# A helical minibinder on the surface of a bacterial cell wall-associated hydrolase

The binder covered a broad stretch of this bacterial cell wall-associated hydrolase: a hydrophobic patch formed by a strand and a neighbouring helix, an acidic rim, and loops presenting proline and tryptophan rings.

Target sequence: MIDIPPHFFEVTYQGAHYPGSPKVNGLQGGANCQVFAYELLRHHGLKVPDFRSSDLWEDTIHTQQVTHLQPLDILLWNKTPNSWGAHVGVYIGNNQAVHLSKVNHTAVIWTLEHFLEQPAYKVFIGAKRILNNDA

Starting binder, with 80 residues and four helices: MTTFADVFRSAIRRLAENGEYAEAAETLRNMAIVLTSYALSALGPAGEAAKEAILSKYESDSPDKPPGETEAEYRRRKRQ

The predicted pose of the binder on its target:
Amino acid sequence: MIDIPPHFFEVTYQGAHYPGSPKVNGLQGGANCQVFAYELLRHHGLKVPDFRSSDLWEDTIHTQQVTHLQPLDILLWNKTPNSWGAHVGVYIGNNQAVHLSKVNHTAVIWTLEHFLEQPAYKVFIGAKRILNNDA
Amino acid sequence: MTTFADVFRSAIRRLAENGEYAEAAETLRNMAIVLTSYALSALGPAGEAAKEAILSKYESDSPDKPPGETEAEYRRRKRQ
């Protein structure tokens, strides 16, 4: 249902390519989980500021916290309830999210339950929906 | 439509079916902390302070965290 161009699955994890890093040029040379998610959202016409995870979670201007998931919502997980350093993925419907992680090296699609089975992602922080004014 | 409750219910059921009861209890505890933090945040500045007091007790070290800056440094920068 959600269009994910094949080249998104060829991107490799690069921690130095985080939102706001001067090394970031789209997906060129790799991405961290956030740059990957934001570029997929941009592909679908949705704009997200270069937030790090806790800024994304706490933002109320460009995004809103939601409790009912829709495709293209950003999902956040961490190993504690704290949003600092949280991992992100993009909900694609059908109880699934696409994400780029250091451990997997390339992007994969997991069920939401599978995330919670991973020690690094055992706490689901929540979901954010982009407030986009398409003109 | 999938909700937080659906996600947690499935995860807790799977853990319990596998005999991992301590992990299921931890999942419930973490869900309660996250939901309480949302509720506190909605109550304005006093709620935000209470949320930060709760969350400051948790170390956060994700493999995907931004390089270079500690959580303490980030929180200090945000308050300025």

All structures and outcomes described here were predicted by computer, and none was measured in the laboratory. Each mutant was built on, and compared with, the best design so far, called the parent sequence.

## 1. N30T/Y38I/E71D

This mutant scored below the parent sequence. In the starting binder, Asn30 lay against target Pro81 and Val123, Tyr38 against target Trp57, and Glu71 hydrogen-bonded to target Asn82. Shorter side chains may have fallen short of these partners, but the mutant could not be placed reliably.

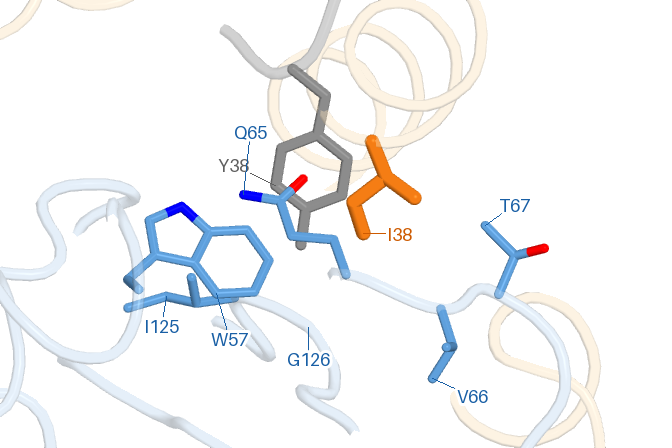
Y38I near target Trp57, Val66 and Ile125, with the old side chain gray, the new one orange and target residues blue. Throughout, dashed lines are the polar contacts of just the one model drawn; the discussion ignores those that don't recur across predictions.

## 2. V7R/Y38A

The pair was predicted to be strongly deleterious. Binder Val7 had rested on target Leu112, a nonpolar setting ill suited to arginine, while alanine removed the ring that met target Trp57. Either could have been responsible, and the modelled complex was too uncertain to tell.

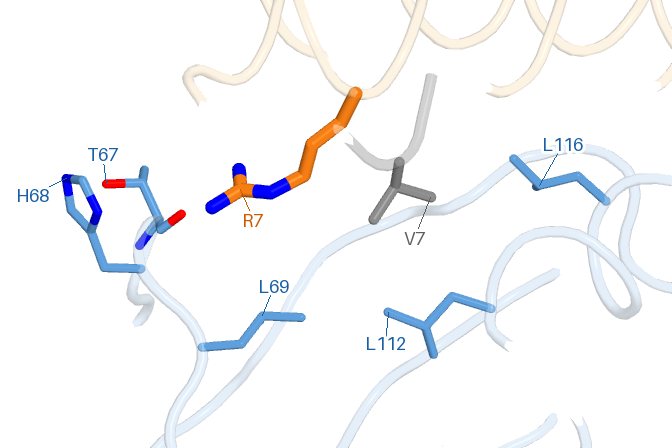
V7R laid onto the earlier pose, near target Leu69, Leu112 and Leu116.

## 3. E26D/Y58Q

This mutant fell far below the parent sequence. Binder Glu26 had formed a salt bridge with target Lys122, and binder Tyr58 had covered target Thr80 and Pro81. Aspartate shortens the acid's reach and glutamine lacks a flat aromatic face, but no dependable structure showed which mattered.

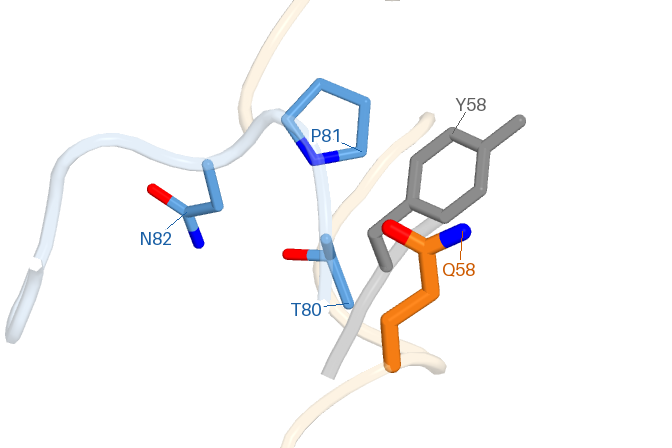
Y58Q beside target Thr80, Pro81 and Asn82.

## 4. Y58A/P67W

These mutations were predicted to be highly deleterious, and the binder's position became uncertain. Alanine withdrew the ring from target Thr80 and Pro81. Tryptophan replaced a loop proline that had touched target Tyr18, adding bulk and possibly loosening the backbone.

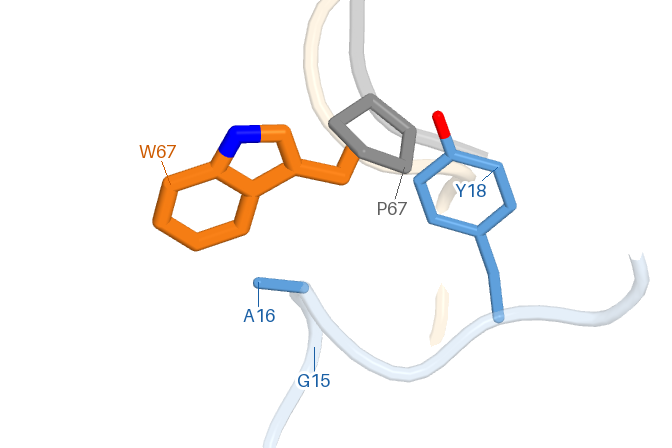
P67W near target Gly15, Ala16 and Tyr18.

## 5. S60I/E71T

The mutant scored far below the parent sequence. Binder Ser60 had hydrogen-bonded to target Asn78 and the backbone of target Trp84, which an isoleucine side chain cannot do. Threonine may also have been too short to reach target Asn82, although the new contacts remained unresolved.

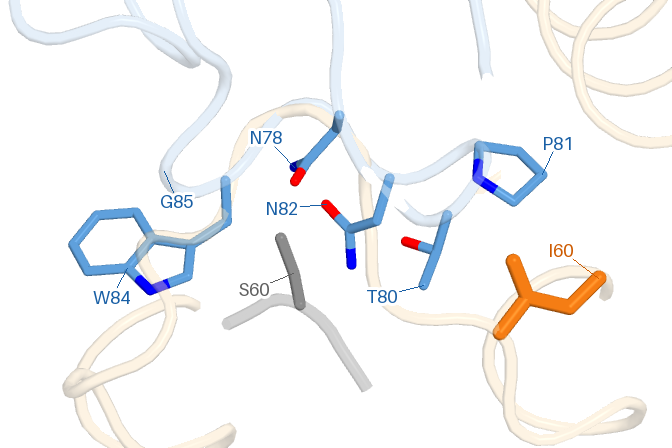
S60I laid onto the earlier pose, near target Asn78, Asn82 and Trp84.

## 6. F4I/Y58Q

This pair was predicted to be strongly beneficial and became the parent sequence. Early in helix 1, binder Ile4 kept the phenylalanine's contacts with target Thr67 and Phe124, reached target Gly126, and added a main-chain hydrogen bond to Thr67. The smaller side chain probably let the helix settle closer, since binder Val7 now met target Phe124 too. Binder Gln58 only grazed the target, making F4I the likelier contributor, though it was not tested alone.

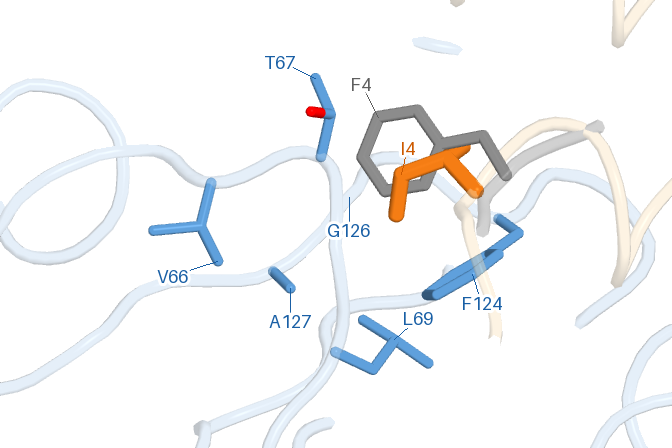
F4I among target Thr67, Leu69, Phe124 and Gly126.

## 7. R14H/N30E

Against the new parent sequence, this mutant scored far lower. Binder Arg14 had formed a salt bridge with target Glu117, and binder Asn30 had hydrogen-bonded to the backbone of target Lys122. Histidine is shorter and mostly uncharged, and glutamate lacks the amide donor, so both links may have failed; no reliable arrangement emerged.

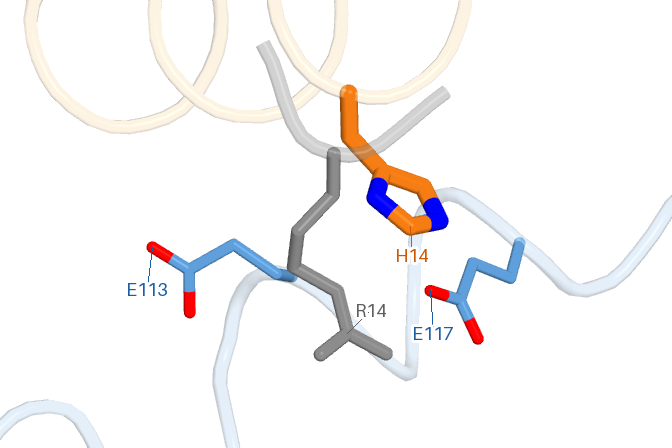
R14H beside target Glu113 and Glu117.

## 8. I4E/V34A

The prediction was strongly deleterious, with no well-defined complex. Glutamate put a charge where binder Ile4 had nestled against target Phe124, and alanine trimmed the helix 2 side chain that met target Ile125. Both plausibly eroded the hydrophobic cover over this strand.

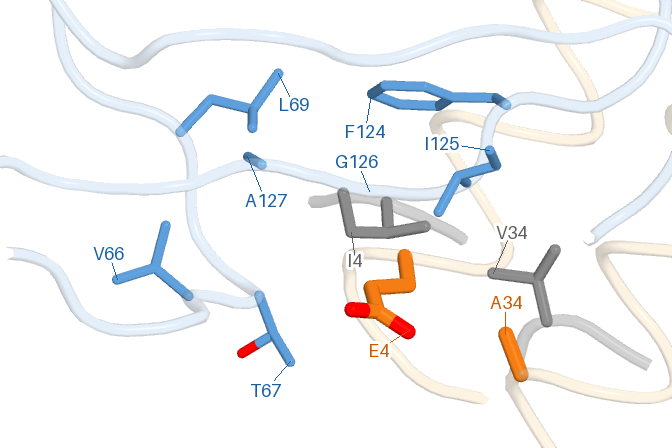
I4E/V34A laid onto the earlier pose, near target Thr67, Phe124 and Ile125.

## 9. R14K/E71V/R75M

This combination was predicted to be neutral and was not kept. Binder Lys14 preserved the salt bridge to target Glu117, and binder Val71 still leaned on target Trp84. Binder Met75 gave up a salt bridge to target Glu58, suggesting that this pairing contributed little.

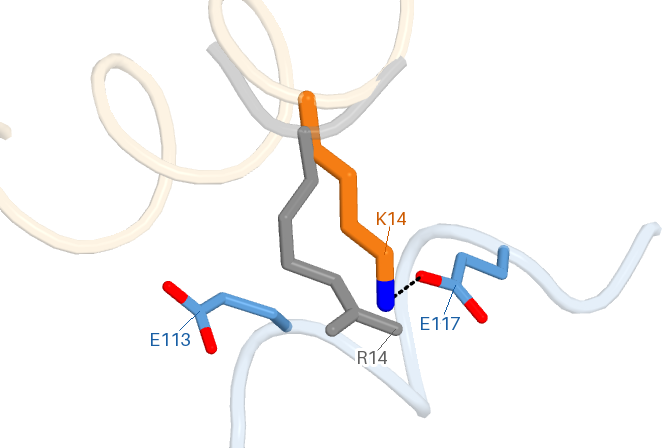
R14K beside target Glu113 and Glu117.

## 10. N18R/Q58Y/E71D

This mutant scored above the parent sequence and replaced it. Where asparagine had made no lasting contact, binder Arg18 reached the acidic rim and paired with target Glu117. The restored binder Tyr58 covered target Thr80 and Pro81 again, and binder Asp71 hydrogen-bonded to target Asn82. Any of these could have helped.

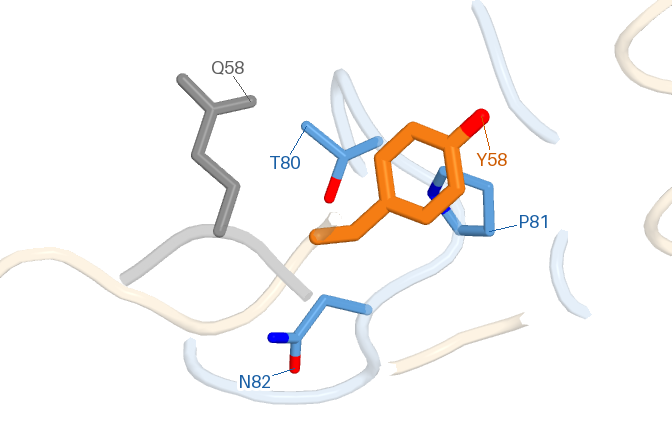
Q58Y near target Thr80, Pro81 and Asn82, with the old binder laid onto the new pose.

## 11. M1D/S60D

The pair scored level with the parent sequence, which was retained. Binder Asp1 lay against target His68 as methionine had, while binder Asp60 lost the serine's contact with target Trp84. Neither original side chain seemed essential in this background.

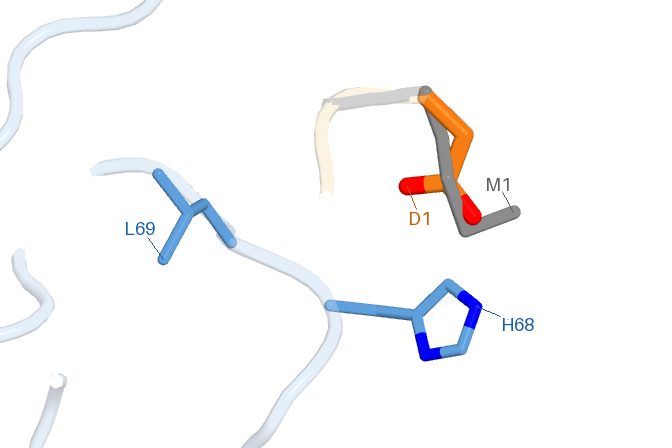
M1D beside target His68 and Leu69.

## 12. F8Y/S37L

These mutations were predicted to be beneficial and were carried forward. Binder Tyr8 kept a ring against target Leu116 and Phe124 and added a hydrogen bond to the latter's backbone, a natural fit where polar main chain borders a hydrophobic patch. Binder Leu37 merely brushed target Pro81. The binder also shifted, its Tyr38 switching hydrogen-bond partners from the backbone of target Val66 to that of Ile125, so the new hydroxyl cannot take sole credit.

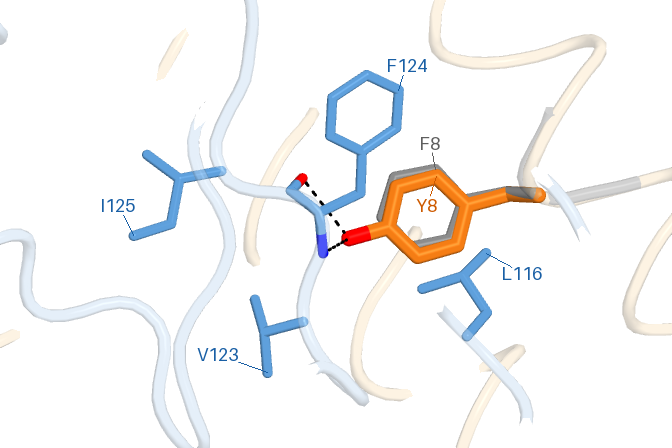
F8Y among target Leu116, Val123, Phe124 and Ile125.

## 13. E26Q/E59H

The predicted effect was neutral, leaving the parent sequence in place. Binder Gln26 lost the salt bridge to target Lys122, while binder His59 gained a hydrogen bond to target Asn82. Either the changes offset each other or neither contact counted for much.

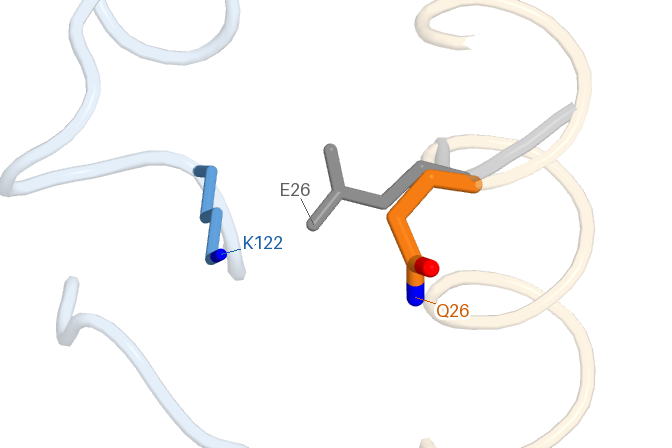
E26Q beside target Lys122.

## 14. E59I/Q80I

This mutant scored about the same as the parent sequence and was set aside. Binder Ile59, like the glutamate, only skimmed target Asn82. At the binder's C terminus, Ile80 exchanged a main-chain hydrogen bond with target Gly85 for contact with target Trp84, apparently an even trade.

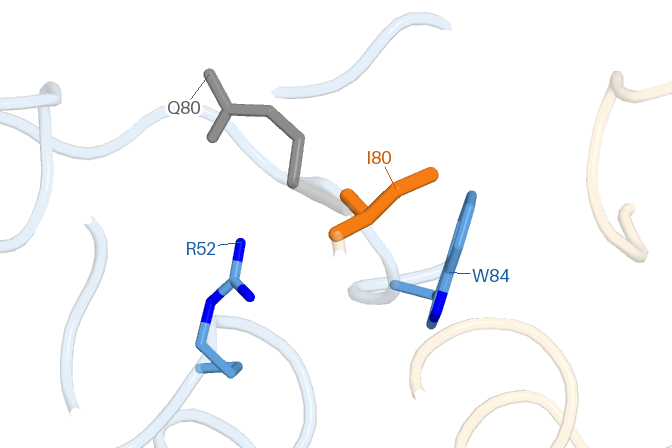
Q80I near target Arg52 and Trp84, with the old binder laid onto the new pose.

## 15. R14L/R75E

Together these were predicted to be neutral, and neither was retained. Binder Arg14 now simply rested on target Glu113, which leucine also managed, and binder position 75 had no stable contact before or after. With binder Arg18 pairing with target Glu117, the charge at position 14 was probably dispensable.

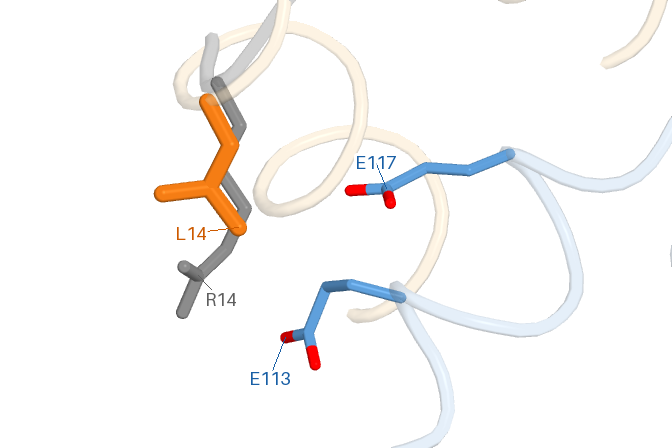
R14L beside target Glu113 and Glu117.

## 16. T3I/L55K/Y58I

This mutant scored below the parent sequence. Binder Ile3 still touched target His68, and binder Lys55 and Ile58 both met target Pro81, but position 58 lost target Thr80. The binder shifted, and its Ser10 no longer hydrogen-bonded to target Glu113. Losing a ring and adding a charge may have made helix 3 a poorer cover for the proline.

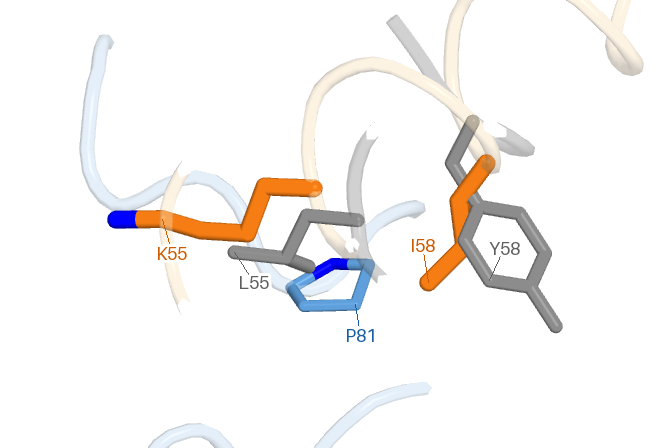
Y58I/L55K around target Pro81, with the old binder laid onto the new pose.

## 17. V7L/Y74F

The pair was predicted to be deleterious. Binder Leu7 kept the valine's partners and added target Glu113 and Leu116, while binder Phe74 stayed on target Trp84. These contacts do not explain the decline, although leucine may have crowded a space that fitted valine.

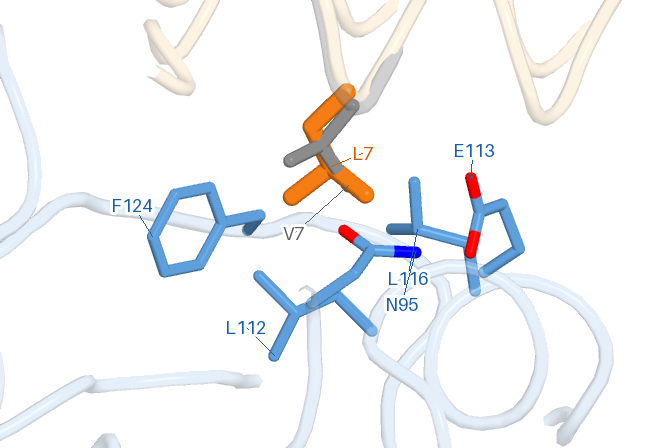
V7L among target Leu112, Glu113, Leu116 and Phe124.

## What the target wants from a binder

The best design was mutant 12, which scored far above the start and differed from it by F4I/F8Y/N18R/S37L/E71D.

Final sequence: MTTIADVYRSAIRRLAERGEYAEAAETLRNMAIVLTLYALSALGPAGEAAKEAILSKYESDSPDKPPGETDAEYRRRKRQ

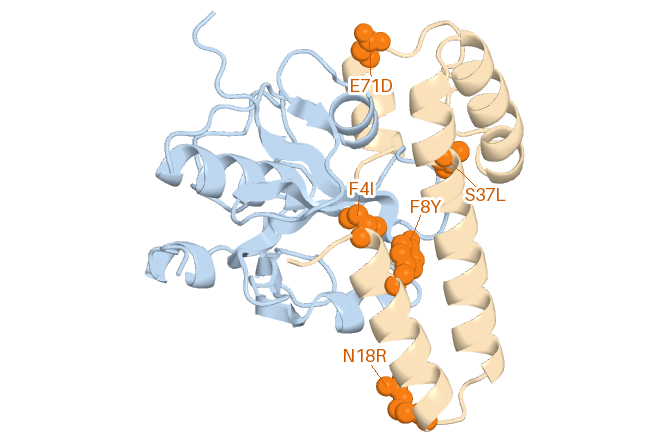
The whole final complex, with the target pale blue, the binder pale orange and side chains that differ from the start as orange spheres.

The predictions favored a binder whose first helix fitted closely over target Leu112, Leu116 and Phe124, with compact, branched hydrophobes at positions 4 and 7 and a tyrosine at 8 reaching the strand's backbone. They also favored a long basic side chain, at binder position 14 or 18, opposite target Glu117.

Elsewhere, the preferred binder placed Asn30 and Tyr38 where they could hydrogen-bond to the target backbone, Leu55 and Tyr58 over target Pro81, and Tyr74 against target Trp84. Binder positions 1, 59, 75 and 80 tolerated the substitutions tried.

The models argued against charge at binder positions 4, 7, 30 and 55, extra bulk at 7, and smaller side chains at 38 and, less consistently, 58. Because every mutant combined mutations, these single-position preferences remain inferences.